The binder covers a patch of the phage ABA sandwich domain-containing protein from Bacillaceae that is built from short stretches of helix, neighbouring loops and the aromatic C-terminal tail. The starting design is a helical minibinder of 75 residues. All structures and binding effects here are predicted by a model, and none is an experimental result.

Target sequence: MDYREVLARRVMGWRLQSAGKWFDSQEKRIIQGFDPSKNPEQADMLVQQLETFGFRYRQSGTYTVCFENEFHKICESGSSREEAITNAAYALAENEPVPSEWF

Starting binder sequence: MSEVEKVIKEAIKKVEEKHGSVAARILKQFVDKAIKNGNKEEAVEFVKDTLKEEDAESIFKRAKKLIKKLEELKK

Co-folded model of the target and the binder:
Amino acid sequence: MDYREVLARRVMGWRLQSAGKWFDSQEKRIIQGFDPSKNPEQADMLVQQLETFGFRYRQSGTYTVCFENEFHKICESGSSREEAITNAAYALAENEPVPSEWF
Amino acid sequence: MSEVEKVIKEAIKKVEEKHGSVAARILKQFVDKAIKNGNKEEAVEFVKDTLKEEDAESIFKRAKKLIKKLEELKK
């Protein structure tokens, strides 16, 4: 699964409408193209969403980003703030799926 | 499955559908921690309220409050 799809689906909770087009049922809007590693506004969407779930956001030095809560601490780096945010959110979303026993 | 487990699974599934699997996993971790540490009645009430609540910020604020109360009791 493409990292942009993973982030849109697993972190943002959006539903795919068609290729590159997402529906945000919470804000009642269409997102045309989600590429947070290249879009500061969309990277900030990831930060805000994870902060809503209880993560603390931290940035240090040359684009290292951490998300931390009571259960997890994920830190990743990138060549830009946007890329570091995207890498950290992806690492969190990739590594912690809801257990299959619940579904 | 017990009625408690059924209500918890229903709430987790609703959160996954509304907010994505990351939100659902984190919520489950809060609930499991509360139950494991003896706050089962408060965890069940929190879960029932979650079924009525659609705002993620409200849900996770209450989840943190539930665990914070537990940590104060352990001091």

Each mutant is built on the current lead, initially the starting design, and compared with it. Substitutions always refer to the binder.

The first mutant is G20W/F60R. Loop residue Gly20 grazes target Arg9, Arg10 and Gly13, while Phe60 in helix 4 packs on target Phe53. The pair underperforms in silico by a wide margin, and no reliable pose emerges. Tryptophan may not fit the turn, or arginine may be a poor partner for the target's ring.

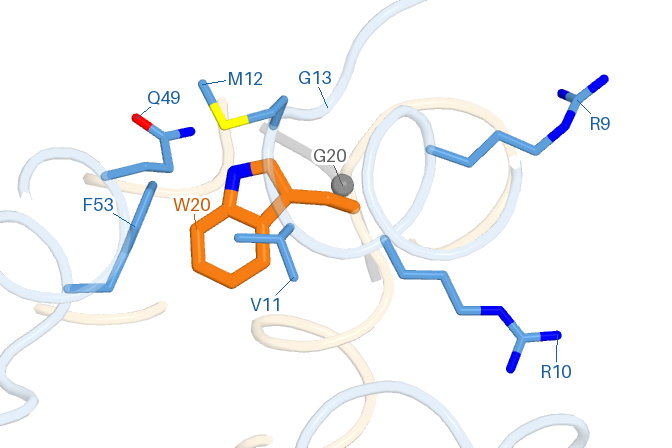
G20W near target Arg9, Arg10 and Gly13, with the old side chain in gray, the new one in orange and target residues in blue. The close-ups each come from a single predicted structure, whose polar contacts are dashed; the discussion ignores those that don't recur across predictions.

I12A/K13Q alters two helix 1 residues that rest on the target's tail, Ile12 on Trp102 and Lys13 on Phe103. The score is essentially unchanged. Neither new side chain holds a steady contact, which suggests that these two contacts contribute little. The lead stays.

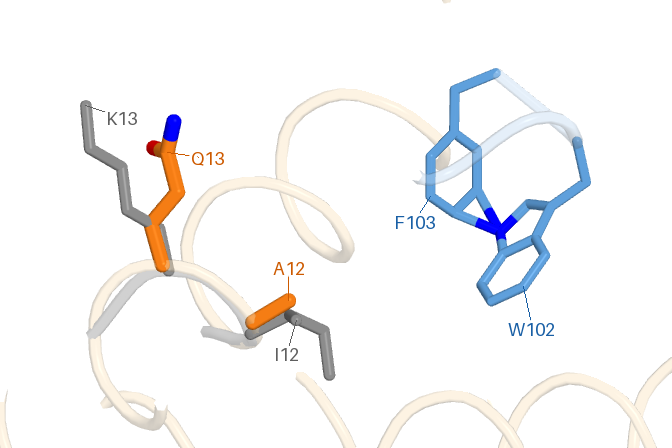
I12A/K13Q beside target Trp102 and Phe103.

In I12T/K18P, both in helix 1, Ile12 gives up its place against target Trp102 and Lys18 only brushes target Gly13. This mutant is inferior by the score. Thr12 has no stable contact, and Pro18 skims target Met12, Gly13, Ser25 and Gln26. Since alanine was tolerated at 12, proline disturbing the helix is the likelier cause.

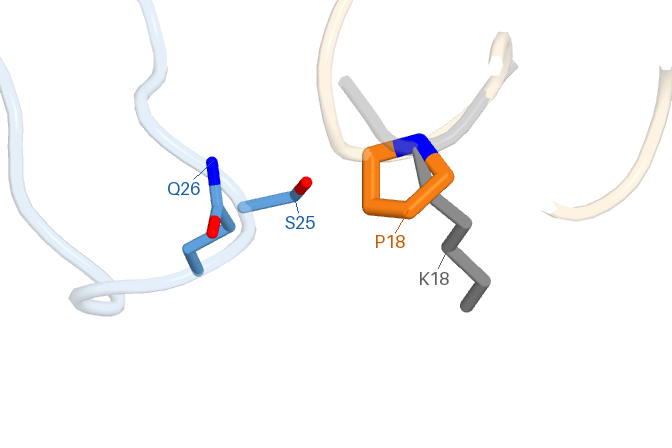
K18P beside target Ser25 and Gln26.

I8Y/F30S replaces Ile8 of helix 1, which lies on target Trp102, and Phe30 of helix 2, which lies on target Glu70 and Phe71. It underperforms in silico. Tyr8 keeps the tryptophan contact and binder Glu5 joins it, but Ser30 hardly reaches Phe71. Binder His19 leaves target Phe53, and binder Lys64 loses its packing and hydrogen bond with target Gly54. Removing a large ring may loosen the seating of the helices.

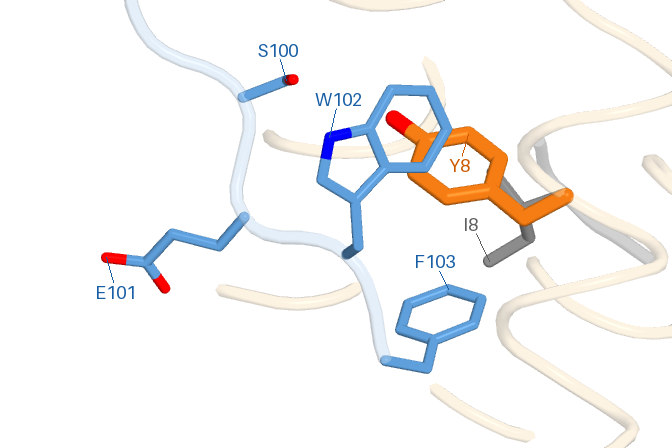
I8Y beside target residues Ser100 to Phe103.

Both substitutions in A23K/R25G fall in helix 2, where Ala23 sits against target Phe53 and Arg25 against target Glu96 and Val98. The result is far inferior by the score, with no dependable pose. Lysine plausibly crowds a space suited to a methyl group, and glycine may destabilize the helix.

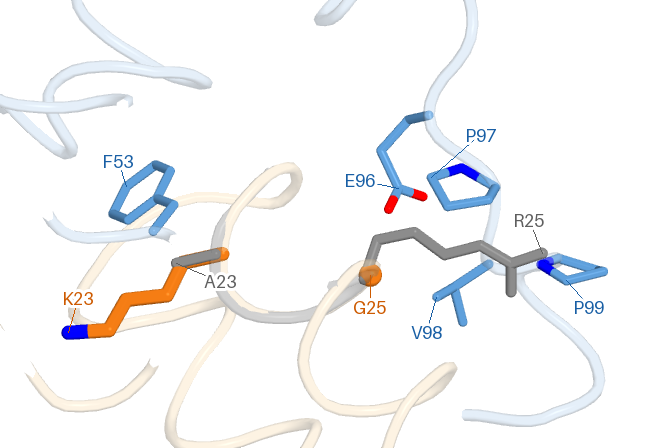
A23K/R25G with target Phe53 and Glu96 to Pro99.

I12F/H19S changes helix 1 at Ile12, the neighbour of target Trp102, and His19, which packs on target Gln26 and Phe53. The mutant underperforms in silico. Phe12 finds no steady partner, and Ser19 retains only Phe53. Binder Lys28 comes off Trp102, while binder Phe60 adds target Thr52. Serine may be too short to span the histidine's site, though the bulk at 12 could also matter.

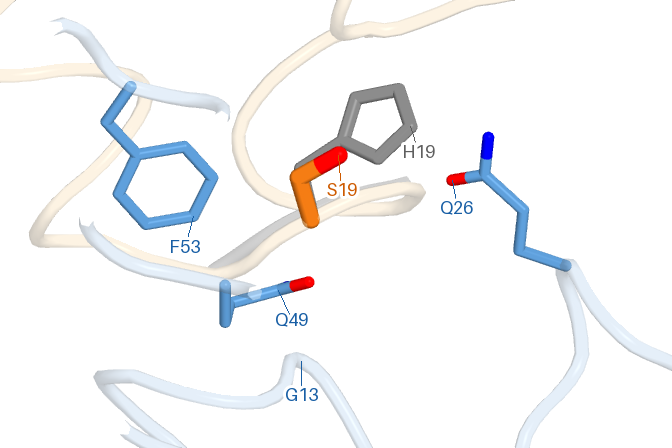
H19S with target Gly13, Gln26, Gln49 and Phe53.

A56H/F60Y modifies helix 4, where Ala56 lightly touches target Thr52 and Phe53, and Phe60 packs on Phe53. By the score it is greatly inferior. His56 hydrogen-bonds to target Gln26 and packs on it and Thr52, while Tyr60 lies on target Phe53 and Gly54. Binder Lys64, however, loses both its bond and its packing with Gly54, perhaps displaced by the tyrosine hydroxyl.

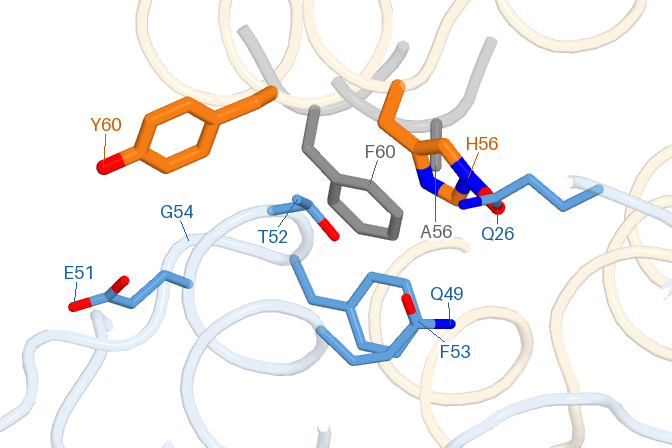
A56H/F60Y with target Gln26, Thr52, Phe53 and Gly54.

F30Y/F60Y adds a hydroxyl to each of two binder rings, Phe30 on target Glu70 and Phe71, and Phe60 on target Phe53. It underperforms heavily in silico. Tyr30 hydrogen-bonds to Glu70 and keeps Phe71, and binder Ser21 and Ile26 gain packing on target Arg10 and Phe53 respectively. Once more Tyr60 reaches target Gly54 and binder Lys64 leaves it. The repetition casts suspicion on Tyr60, although it is not tested alone.

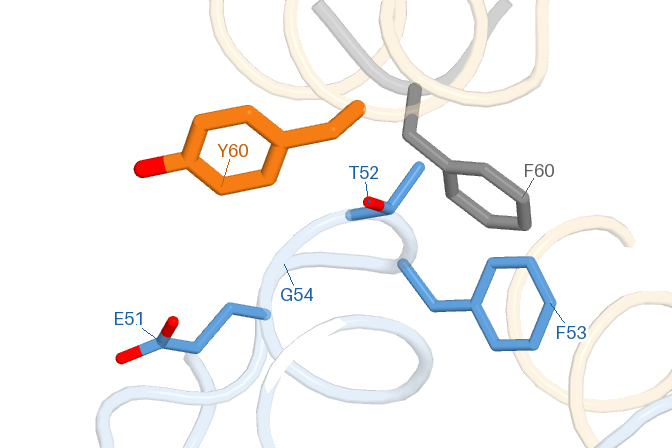
F60Y with target residues Glu51 to Gly54.

V22A/F30W acts on helix 2. Val22 nestles among target Arg10, Val11, Phe53 and Ala93, with a backbone hydrogen bond to Arg10, and Phe30 covers target Glu70 and Phe71. The score places this mutant far below the lead. Ala22 keeps the bond but packs only on Val11, whereas Trp30 retains both partners. Binder Ile26 gains Phe53, but binder His19 loses it, Ile8 loses target Trp102, and the Lys64 bond to target Gly54 breaks. An underfilled hydrophobic pocket probably contributes.

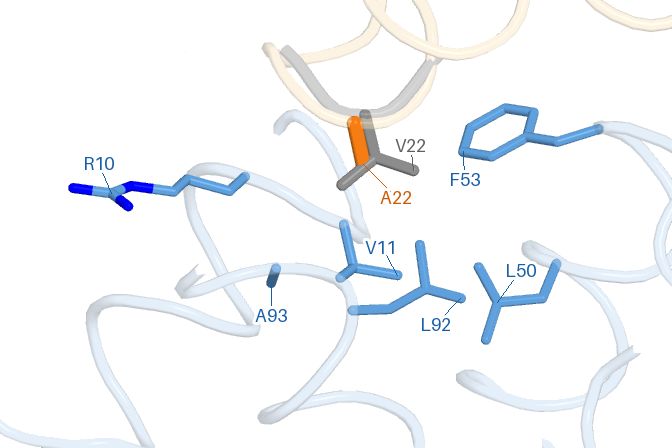
V22A among target Arg10, Val11, Phe53 and Ala93.

K13E/F30W pairs the same replacement of Phe30, on target Glu70 and Phe71, with a charge reversal at Lys13, on target Phe103. It underperforms in silico. Glu13 has no lasting contact, Trp30 keeps both partners, and binder Glu17 forms a salt bridge with target Arg15. Both tryptophan mutants lose the binder's His19 contact with target Phe53 and its Lys64 bond to target Gly54, so the larger ring may shift the binder. The milder loss here fits a separate cost for V22A.

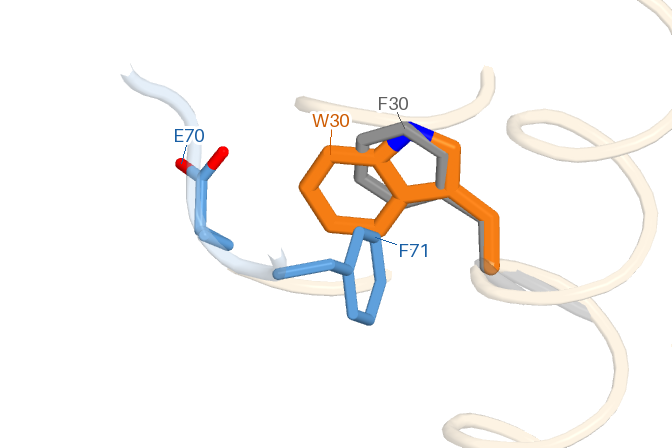
F30W against target Glu70 and Phe71.

S21D/A23Y changes the start of helix 2, where Ser21 makes a backbone-to-backbone hydrogen bond with target Arg10 and Ala23 meets target Phe53. The mutant is inferior by a large margin in the score and cannot be placed with confidence. Two bulky replacements at 23 now share this fate, suggesting little room there, though aspartate may contribute.

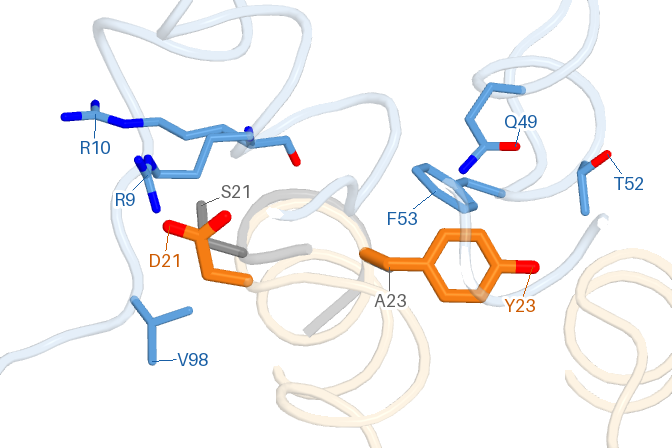
S21D/A23Y laid onto the earlier design's pose, near target Arg10 and Phe53.

V22E/K64N replaces Val22, in the pocket by target Val11, Phe53 and Ala93, and Lys64 of helix 4, which bonds to the backbone of target Gly54. In silico it underperforms severely, leaving no credible pose. Burying a carboxylate among nonpolar groups should be costly, and asparagine may be too short to reach Gly54.

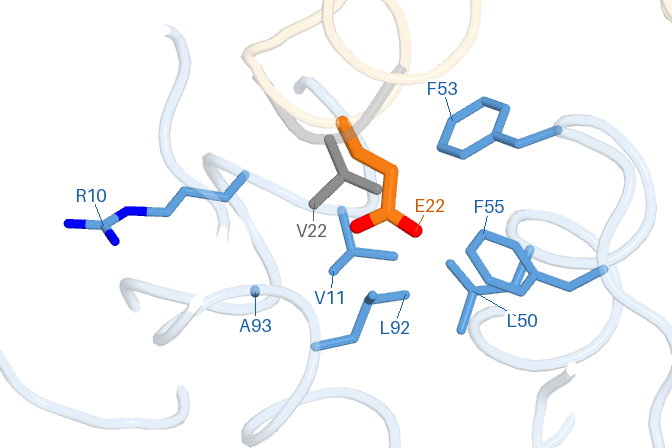
V22E laid onto the earlier design's pose, among target Val11, Phe53, Leu92 and Ala93.

In K9E/Q29S, Lys9 of helix 1 packs on target Trp102 and bonds to the backbone of target Glu101. Gln29 of helix 2 packs on target Phe71 and His72 and hydrogen-bonds to the latter. The pair is inferior by the score. Glu9 makes no steady contact, and Ser29 keeps only Phe71. Binder Phe60 gains target Thr52, but Ile8 loses Trp102 and Lys64 loses its bond to target Gly54. Serine presumably falls short of His72, and the acidic tail may repel glutamate.

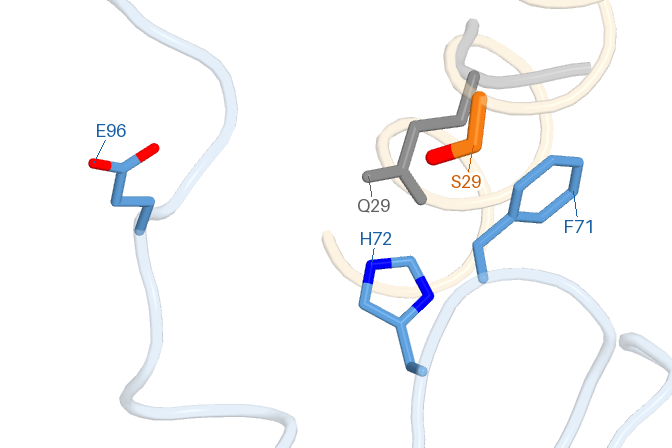
Q29S with target Phe71, His72 and Glu96.

I12V/Q29E trims Ile12, on target Trp102, and puts a charge on Gln29, the partner of target Phe71 and His72. This mutant outperforms the starting design in silico. Val12 packs on target Val98, and Glu29 preserves the glutamine's packing and hydrogen bond. A carboxylate of the same reach may be a better acceptor for histidine, but the two substitutions cannot be credited separately. Both carry forward in the current lead.

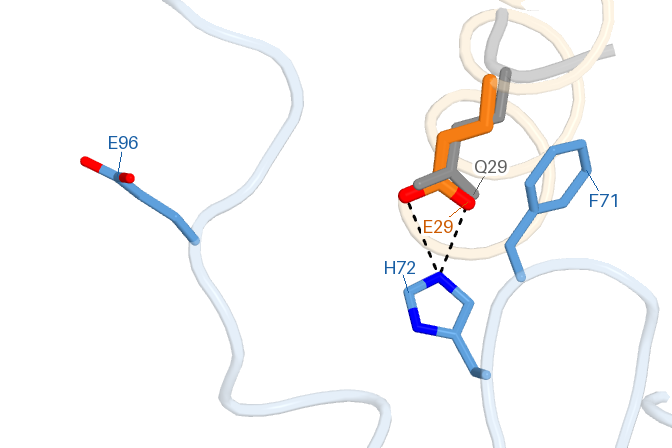
Q29E with target Phe71, His72 and Glu96.

H19R/E57D is built on this new lead, in which His19 hydrogen-bonds to target Gln26 and packs on it and Phe53, while Glu57 of helix 4 grazes target Thr52. It proves far inferior by the score. Arg19 keeps the histidine's contacts, and Asp57 has no steady one. Binder Arg25 gains a bond to the backbone of target Glu96, while binder Lys64 loses the salt bridge to target Glu70 that it makes in the lead. These changes do not readily explain so large a drop.

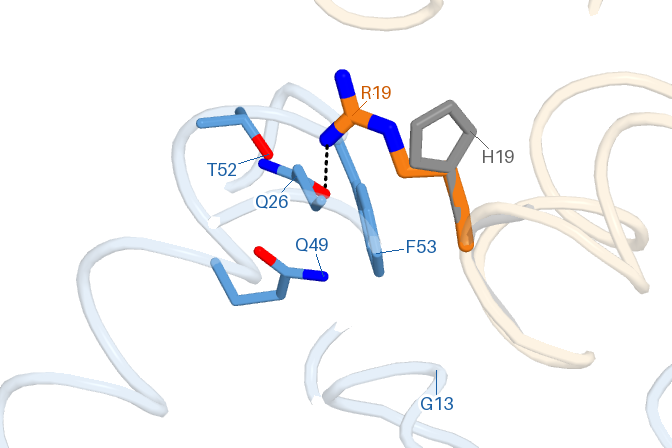
H19R with target Gln26, Thr52 and Phe53.

I26Y/A56S replaces Ile26 of helix 2, packed on target Phe55, and Ala56, which just reaches target Thr52. The mutant underperforms sharply in silico. Tyr26 merely skims target Phe53 and Asn69, and Ser56 brushes target Gln26. Binder Val22 loses target Leu92, a contact it has in the lead, and binder Phe30 and Lys64 lose their packing and salt bridge with target Glu70. The rigid ring probably cannot occupy the isoleucine's space and disturbs its neighbours.

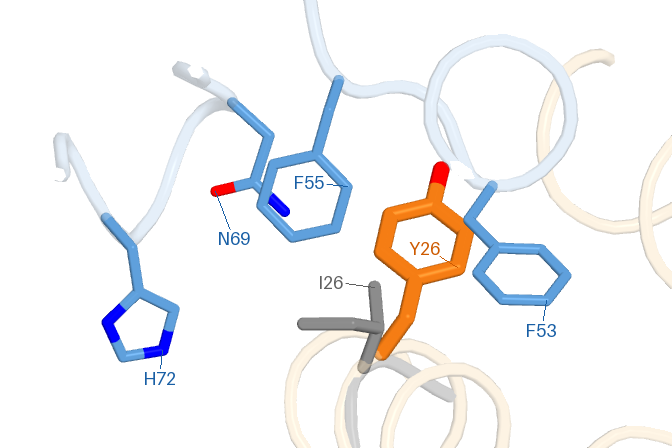
I26Y with target Phe53, Phe55, Asn69 and His72.

E16S/K28A shortens Glu16 of helix 1, now only lightly touching target Arg15 and Phe103, and Lys28 of helix 2, on target Trp102. In silico it performs about level with the current lead. Ser16 has no steady contact, but Ala28 still meets Trp102. Binder Asp32 hydrogen-bonds to that tryptophan while approaching the like charge of target Glu101, and binder Arg25 bonds to the backbone of target Glu96. Neither long side chain seems essential, and the lead is unchanged.

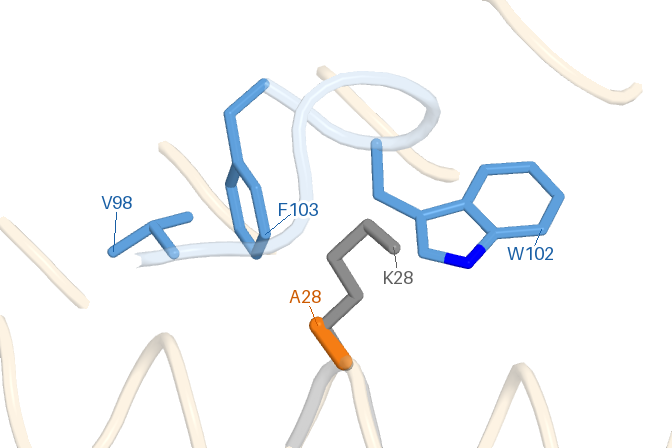
K28A with target Val98, Trp102 and Phe103.

K18Y/R25S changes two loosely engaged residues: Lys18 grazes target Gly13 and Gln26, and Arg25 grazes target His72, Leu92, Asn95, Glu96 and Val98. The score shows no real difference. Tyr18 remains marginal, and Ser25 packs on target Pro97. Binder Glu16 gains a salt bridge and backbone bond with target Arg15, and Ser21 bonds to target Glu96, while Val22 loses target Leu92. Arginine thus looks dispensable, so the earlier A23K/R25G loss more likely reflects Lys23 or glycine itself. The lead stands.

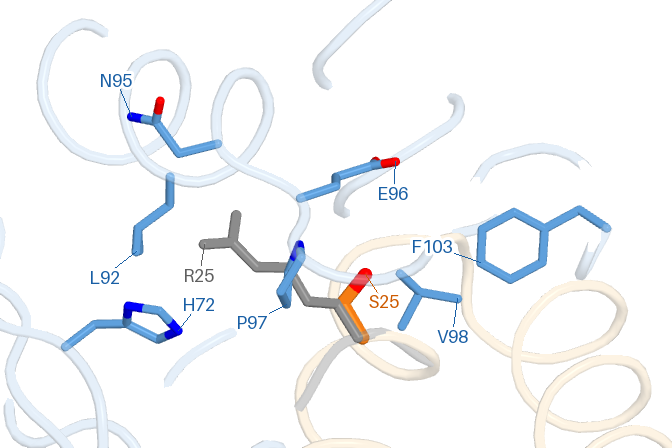
R25S with target His72, Leu92, Glu96 and Pro97.

E17I/I67Y replaces Glu17 of helix 1, which has a backbone hydrogen bond with target Arg15, and Ile67 of helix 4, which packs on target Glu70. It is superior by the score. Ile17 only brushes Arg15, whereas Tyr67 covers both Glu70 and target Phe71. The added aromatic packing is a plausible source of the gain, though Ile17 may share in it. Both substitutions are kept.

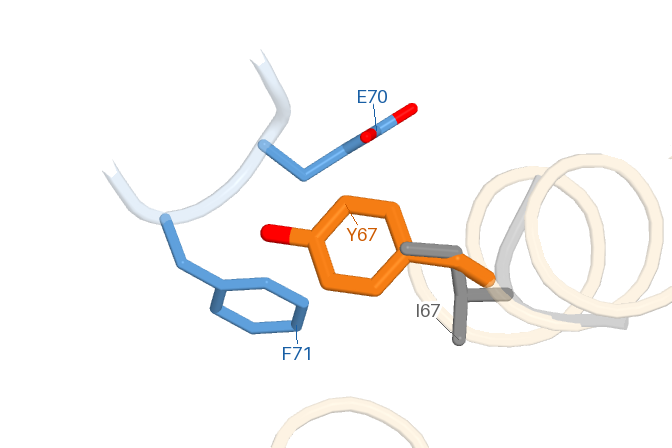
I67Y against target Glu70 and Phe71.

The best design overall is I12V/E17I/Q29E/I67Y, which outperforms the start in silico and has a confidently predicted interface.

Final binder sequence: MSEVEKVIKEAVKKVEIKHGSVAARILKEFVDKAIKNGNKEEAVEFVKDTLKEEDAESIFKRAKKLYKKLEELKK

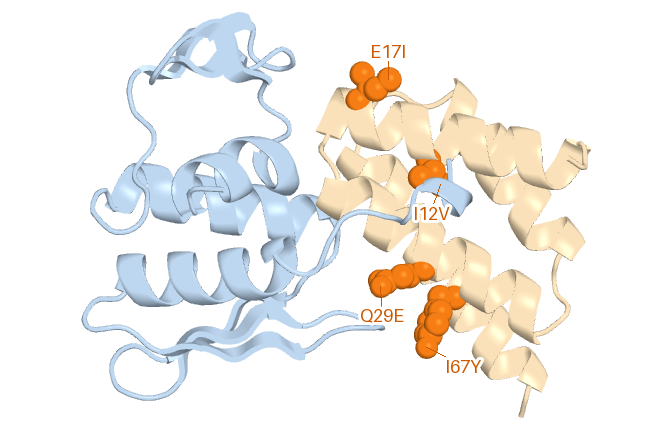
The final complex, with the target in pale blue, the binder in pale orange and side chains that differ from the start as orange spheres.

Because substitutions come in pairs, preferences at single positions are inferences. The predictions favor a closely fitted hydrophobic centre on helix 2: valine at binder position 22 among target Val11, Phe53, Leu92 and Ala93, alanine at 23 against Phe53, and isoleucine at 26 on target Phe55. Backbone bonds from binder positions 21 and 22 to target Arg10 anchor this centre, flanked by binder His19 and Phe60 on Phe53.

Around target Glu70, Phe71 and His72, the predictions favor a binder with glutamate at 29, phenylalanine at 30, tyrosine at 67 and a lysine at 64 that reaches both Glu70 and the target's Gly54 backbone. Binder positions 13, 16, 25 and 28 appear more forgiving, and a small nonpolar residue serves at 12. The predictions disfavor charge or lost volume at 22, bulk at 20, 23 or 26, proline at 18, and the replacements tried for His19, Phe30 and Phe60, even where these add a hydrogen bond or extra packing.